Nanobody variants against a MafI family immunity protein

A phenylalanine stands out among the glutamates and lysines of a largely helical site on the target, a MafI family immunity protein from Campylobacter concisus. The binder is a nanobody (VHH). All structures and binding outcomes here are computed predictions, and none comes from an experiment.

Target sequence: MIKKDNNLEFIHSILSKLLNNYEEKFTNLKMSDFIKNEMINMDYGEYGVVLEDLCVQLYEYDIKVSVEDFEMIKEAAKIIGINKDVYDFLRLV

Starting nanobody: QLQLVESGGGLVQAGGSMRLSCAASRNDGIVQMGWHRQAPGKQRELVAKIIVDLTGYADSVKGRFTISRDNTKNTVYLQMNSLKVEDTAVYYCAAHDAATDEEYWGQGTQVTVSS

Predicted complex (target, then binder):
Amino acid sequence: MIKKDNNLEFIHSILSKLLNNYEEKFTNLKMSDFIKNEMINMDYGEYGVVLEDLCVQLYEYDIKVSVEDFEMIKEAAKIIGINKDVYDFLRLV
Amino acid sequence: QLQLVESGGGLVQAGGSMRLSCAASRNDGIVQMGWHRQAPGKQRELVAKIIVDLTGYADSVKGRFTISRDNTKNTVYLQMNSLKVEDTAVYYCAAHDAATDEEYWGQGTQVTVSS
Repeated sequence: MIKKDNNLEFIHSILSKLLNNYEEKFTNLKMSDFIKNEMINMDYGEYGVVLEDLCVQLYEYDIKVSVEDFEMIKEAAKIIGINKDVYDFLRLV
Repeated sequence: QLQLVESGGGLVQAGGSMRLSCAASRNDGIVQMGWHRQAPGKQRELVAKIIVDLTGYADSVKGRFTISRDNTKNTVYLQMNSLKVEDTAVYYCAAHDAATDEEYWGQGTQVTVSS
């Protein structure tokens, strides 16, 4: 059973900051629609979808993730209940 | 090794304000810090958390308490306004070391709110 912390504002703030942190990189890749669509998913409370989609695109485009961003991803995943297989490959070695 | 030292607790009248401080012995690798509290006969509960510059609060303290962090001093603060008798508790500082995935705790500081 996944424990729910009931801090949806906190999850929203983490994911918003992550999308903002990578917005310029995705715009430069001609993927500004990706960020726009994930913001819409945020409005519908689809936080798991947003996190998973972001992790996939960071991997696909080999975008380096800072320690701070990785810890935010990990925290959001823990609160939402997302398996670490979705994000752990983003860890810098 | 990470040491956390709380200060600022004490006795305050209901409606008053108090600021808690927690000094950390180092800052490297410490991305998350927070405050928990334990009232007599209760389980310890999360009060506030800060990760990078993002903050989260327990529903019971939203709008009254503010967590903040000064990286130049390796210190996290809890500003407590509009204090209520039910805020009476021992307040504990916590920090998470990203490199080791270890959680560290301070010894706690007593906050007593009198009516």

Residues are numbered sequentially along each chain, with no antibody numbering scheme. Each candidate makes a change in the nanobody and is compared with the parent sequence, the best design up to that point.

1. Q: What does I51K in CDR2 do? A: Predicted affinity is far lower. In the parent sequence, I51 lies against target F10, M72 and E75, whereas the lysine candidate cannot be placed reliably on the target. Burying a charge beside phenylalanine and methionine probably costs more than a nearby glutamate can repay.

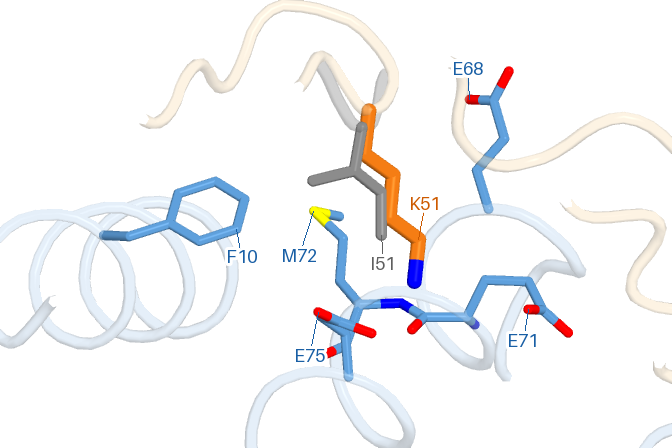
I51K laid onto the earlier design's pose, with the old side chain gray, the new one orange, and target F10, E68, E71, M72 and E75 blue. Here and below, any dashes link polar atoms that lie close in one sampled model; the text counts only contacts that most of the models share.

2. Q: How does H96Y in CDR3 fare? A: It is predicted to be tolerated, without a gain. H96 only grazes target E71 and K74, while tyrosine rests against both and hydrogen bonds to K74. The closer contact brings no evident benefit, so histidine stays.

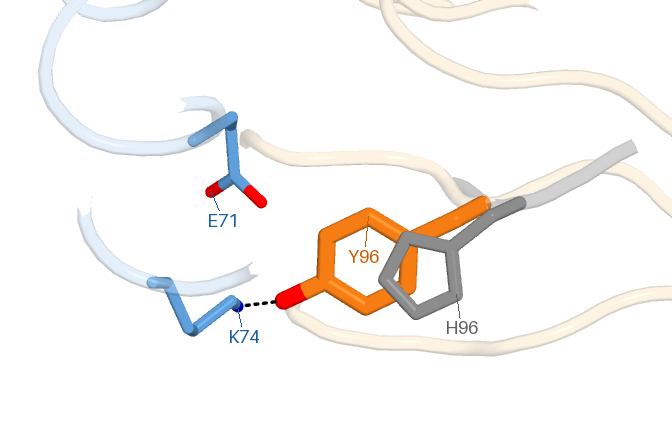
H96Y with target E71 and K74.

3. Q: What follows from D53Y in CDR2? A: The candidate underperforms in silico. D53 forms a salt bridge with target K17, which tyrosine replaces with a hydrogen bond and packing. Among other rearrangements, binder L54 loses touch with K17, and binder K49 comes near the like charge of target K78. A negative partner seems to suit K17 better.

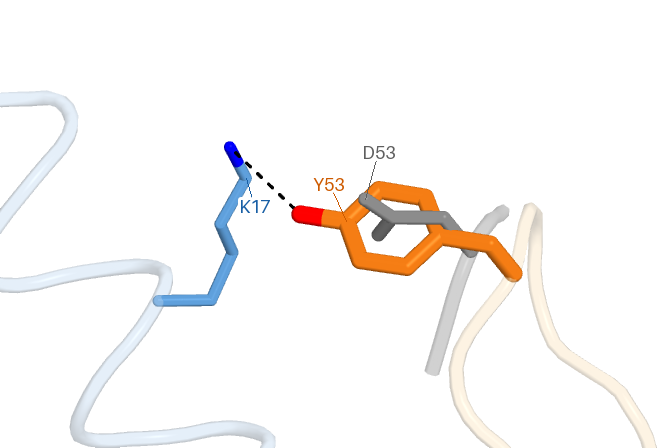
D53Y with target K17.

4. Q: What about reversing a CDR2 charge with K49D? A: Predicted affinity is about the same, and K49 is kept. Lysine touches target F10 and pairs with target E75; aspartate gives up both and puts a negative charge near that glutamate. Binder H96 gains a hydrogen bond to target E71, which may compensate, but the contacts do not fully explain this tolerance.

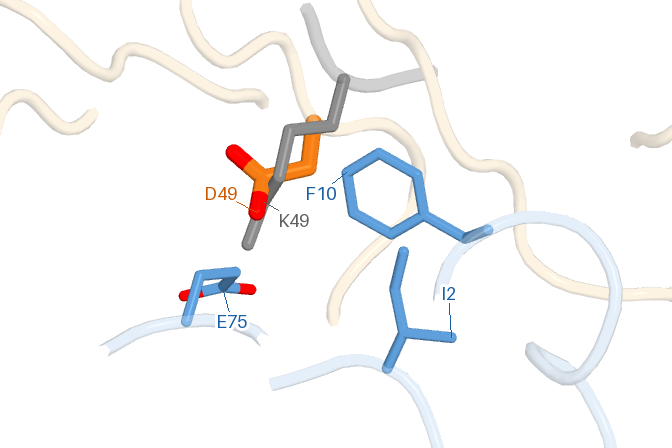
K49D with target I2, F10 and E75.

5. Q: How does V52F in CDR2 compare? A: It is expected to hurt. Valine sits against target E68 and M72, and phenylalanine also reaches target E71. Binder Q32 gains contact with target E75, but binder L54 loses its packing against target S13. The larger ring may disturb the seating of the loop.

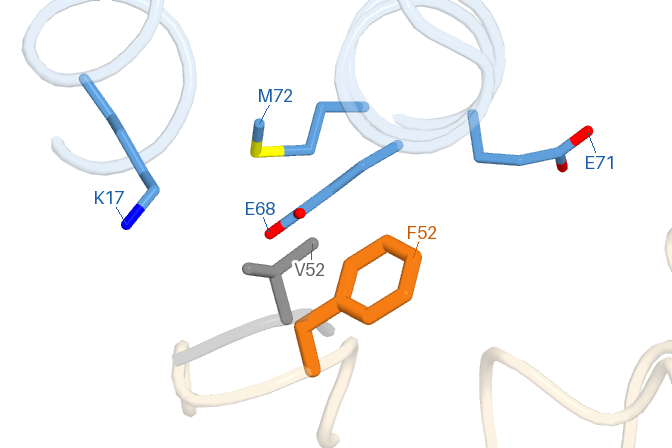
V52F with target K17, E68, E71 and M72.

6. Q: What happens with A98K in CDR3? A: The change is predicted to be severely damaging. A98 rests on target E71, and with lysine no dependable binding arrangement emerges. Although the opposite charges look complementary, there may be room here for only a short side chain.

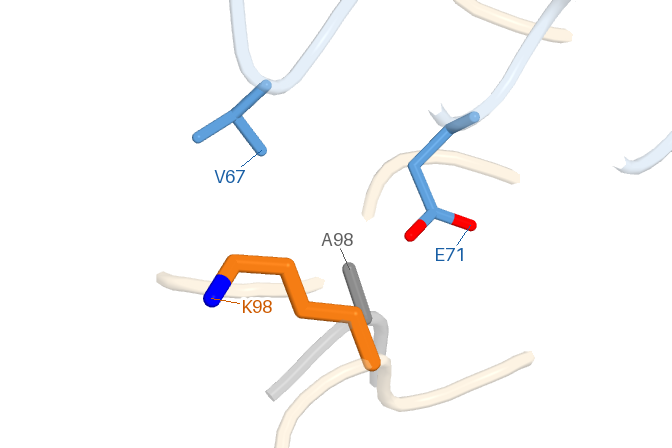
A98K with target V67 and E71.

7. Q: What is the effect of Y57K in CDR2? A: The candidate is roughly level with the parent sequence in silico and is not adopted. Y57 has no consistent target contact, while K57 makes a backbone hydrogen bond with target N6. Binder H96 also gains a hydrogen bond to target K74, yet these additions appear to count for little.

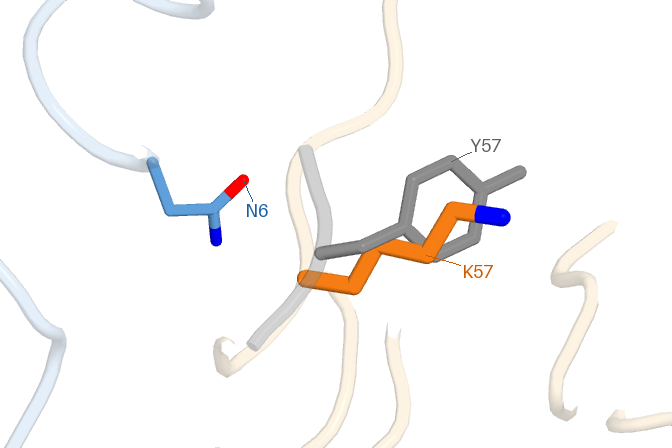
Y57K with target N6.

8. Q: How does L54G in CDR2 fare? A: Predicted affinity is much lower. Leucine nestles against target S13, I14 and K17, and the glycine candidate has no trustworthy placement. Glycine removes the nonpolar side chain and makes the backbone more flexible, either of which could unseat the loop.

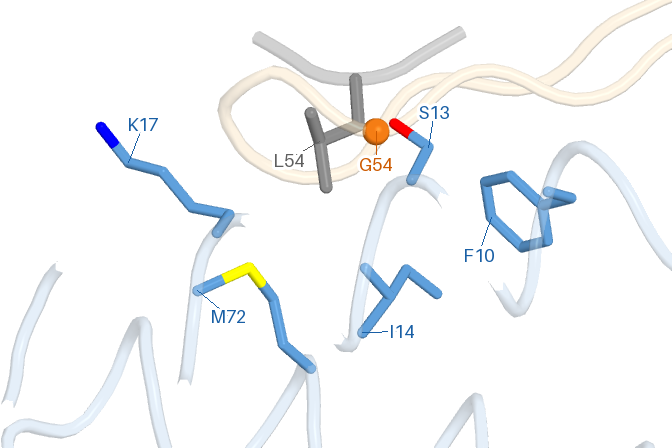
L54G with target F10, S13, I14, K17 and M72.

9. Q: What does Q32L in CDR1 do? A: It outperforms the parent sequence in silico and is carried forward. Glutamine lightly brushes target E71 and E75, and leucine brushes only E75. Meanwhile, binder H96 gains hydrogen bonds to both target E71 and K74. The benefit may therefore be indirect, with leucine helping to position CDR3.

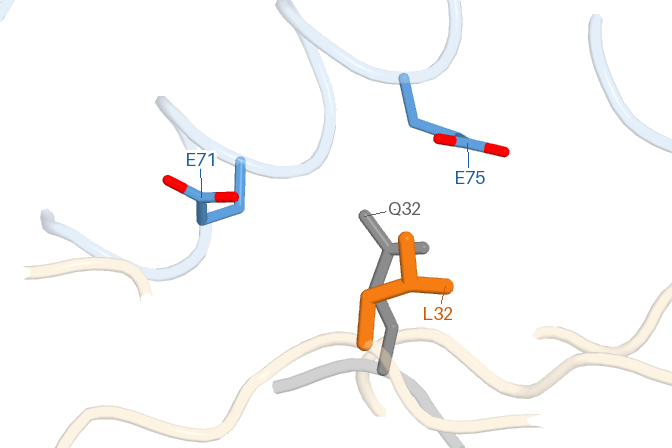
Q32L with target E71 and E75.

10. Q: With L32 in place, how does V52L in CDR2 compare? A: Predicted affinity is lower. Valine now contacts target K17 as well as E68 and M72, and leucine loses the K17 contact. Together with V52F, this suggests that compact, beta-branched valine fits better than larger hydrophobic residues.

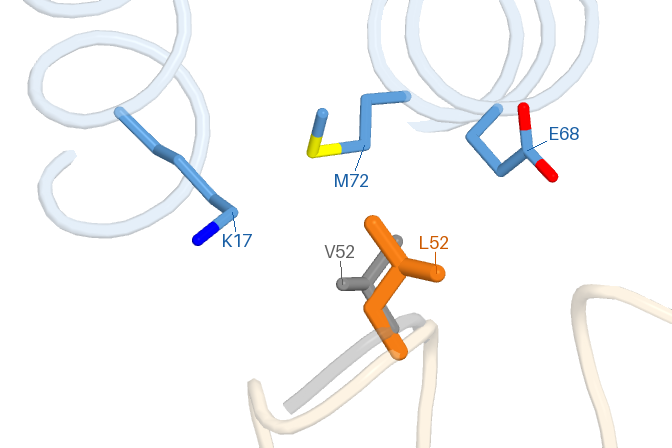
V52L with target K17, E68 and M72.

11. Q: What comes of T55L in CDR2? A: It is expected to make little difference, so T55 remains. Threonine and leucine both merely skim target F10. The extra hydrophobic surface apparently finds little to cover from this position.

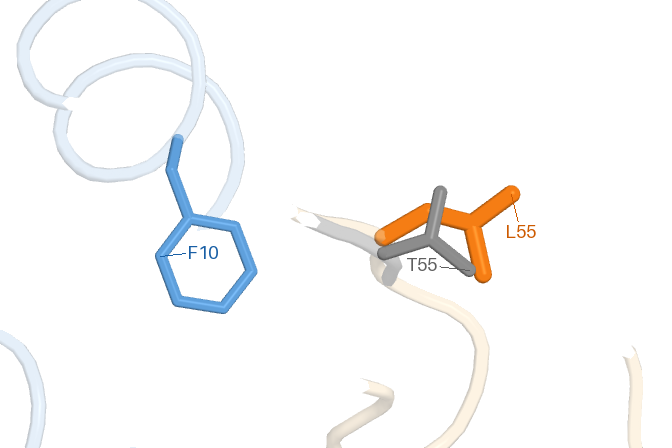
T55L with target F10.

12. Q: What happens with L54F in CDR2? A: The candidate underperforms by a wide margin in silico. Phenylalanine keeps leucine's contacts with target S13, I14 and K17 and adds F10 and M72, but binder D53 loses its salt bridge to K17. The ring may crowd the site and pull that pair apart. With L54G, this points to a need for intermediate size.

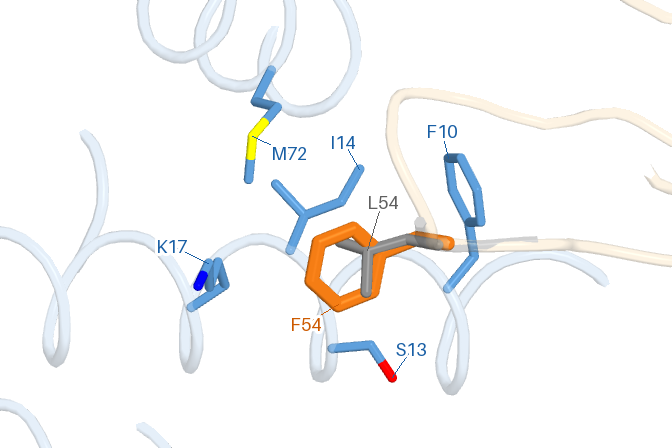
L54F with target F10, S13, I14, K17 and M72.

13. Q: What is the effect of V31N in CDR1? A: This change is predicted to be damaging. Both residues lie against target E68 and E71. Binder I51 gains contact with target I14, while binder H96 loses its hydrogen bond to target K74. Nonpolar valine may suit the carbon portions of the glutamate side chains better than a polar amide does.

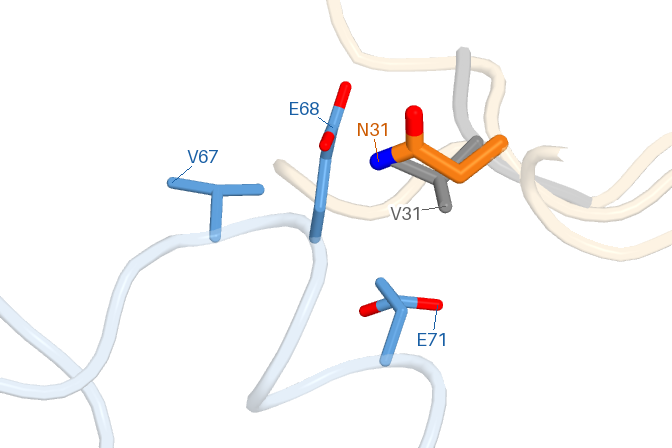
V31N with target V67, E68 and E71.

14. Q: And V31A, at the same CDR1 position? A: Predicted affinity is far lower. Alanine keeps the contact with target E71 but loses E68. The nanobody shifts on the target, and binder A98 picks up a backbone hydrogen bond with target R91. Valine's branched, nonpolar shape, which neither alanine nor asparagine reproduces, probably helps set the docking position.

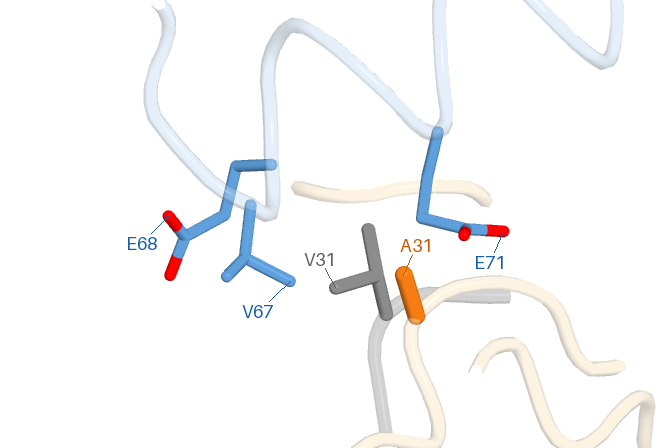
V31A with target V67, E68 and E71.

15. Q: How does K49W in CDR2 fare? A: It is expected to hurt greatly. Tryptophan still touches target F10 but cannot form the salt bridge with target E75. The nanobody moves, and binder H96 loses its hydrogen bond to target K74. Since K49D also removes the salt bridge and is tolerated in silico, the bulk of the ring is the likelier cause.

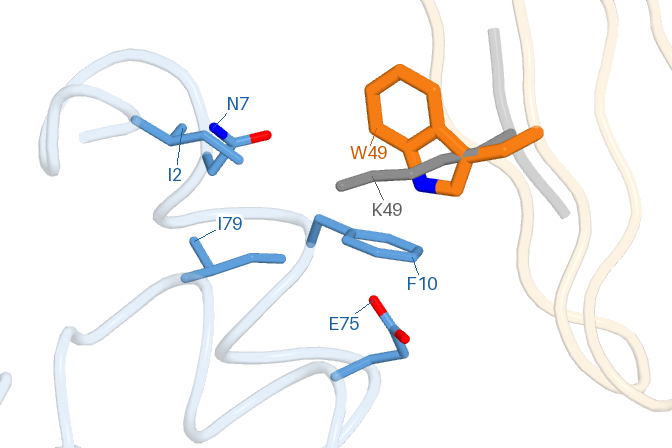
K49W with target I2, N7, F10, E75 and I79.

16. Q: What follows from L32Y in CDR1? A: The candidate underperforms in silico. Tyrosine presses against target E75, which leucine hardly reaches. That added contact does not explain the result, though a large ring with a polar tip may fit among the binder's loops less well than leucine.

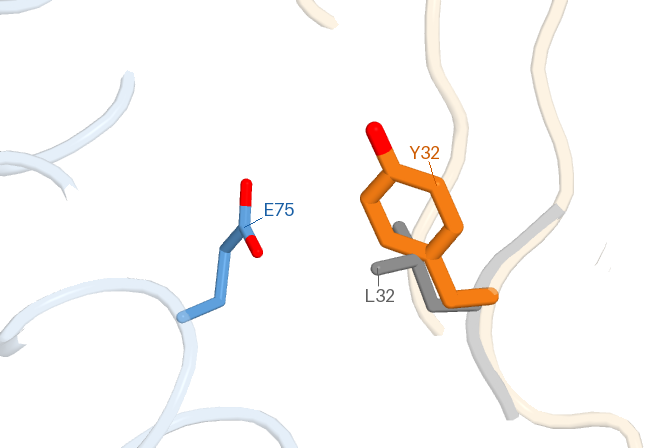
L32Y with target E75.

17. Q: What does G56Y in CDR2 do? A: It is predicted to be advantageous and joins the parent sequence. Glycine makes only glancing contact with target F10, whereas tyrosine lies against target N6, N7 and F10. The ring probably fills vacant space, offering an aromatic surface to the phenylalanine and a hydroxyl compatible with the polar asparagines.

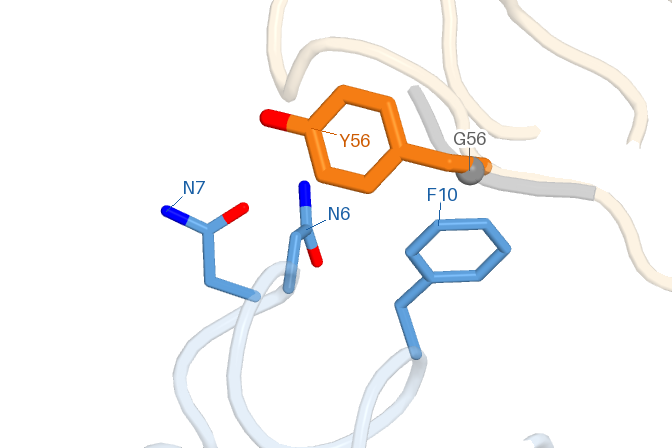
G56Y with target N6, N7 and F10.

The best design overall carries Q32L+G56Y. It far outperforms the starting nanobody in silico, and its interface is modelled with confidence.

Final nanobody: QLQLVESGGGLVQAGGSMRLSCAASRNDGIVLMGWHRQAPGKQRELVAKIIVDLTYYADSVKGRFTISRDNTKNTVYLQMNSLKVEDTAVYYCAAHDAATDEEYWGQGTQVTVSS

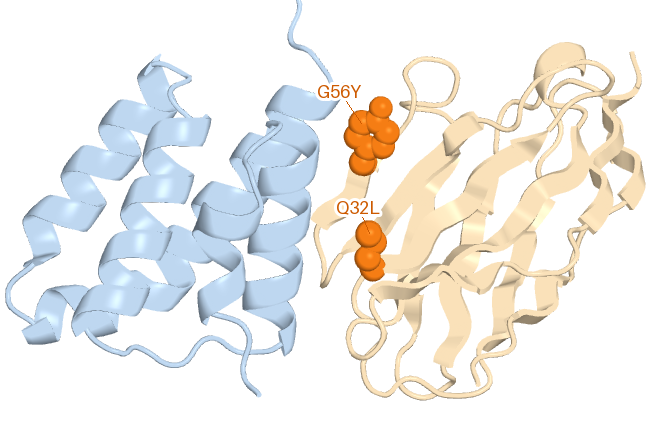
The whole final complex, with the target pale blue, the binder pale orange, and the side chains of Q32L+G56Y as orange spheres.

The predictions favor a binder whose CDR2 fits closely over the nonpolar patch formed by target F10, I14 and M72. On the binder, that means hydrophobic I51, compact V52, medium-sized L54 and a tyrosine at position 56, with acidic D53 paired to target K17. Beside this patch, binder Y57 and framework residues D59 and K62 hydrogen bond to target N6 in the final model, and K62 pairs with target E9, although the framework positions are untested.

Along the target's charged helix, the predictions favor binder V31 against target E68 and E71, and small A98 against E71. Leucine is preferred at binder position 32, perhaps because it helps H96 hydrogen bond to target E71 and K74. Binder D101, also untested, forms a salt bridge with K74. Binder positions 49, 55, 57 and 96 each accept a substitute with little predicted effect.

The changes to avoid in the binder, by these predictions, are lysine at 51 or 98, extra bulk at 52 or 54, large rings at 32 or 49, loss of the acid at 53, smaller side chains at 31 or 54, and a polar amide at 31. Added contact or a promising opposite charge does not by itself raise predicted affinity: the side chain also appears to need to fit its space and leave neighboring interactions intact.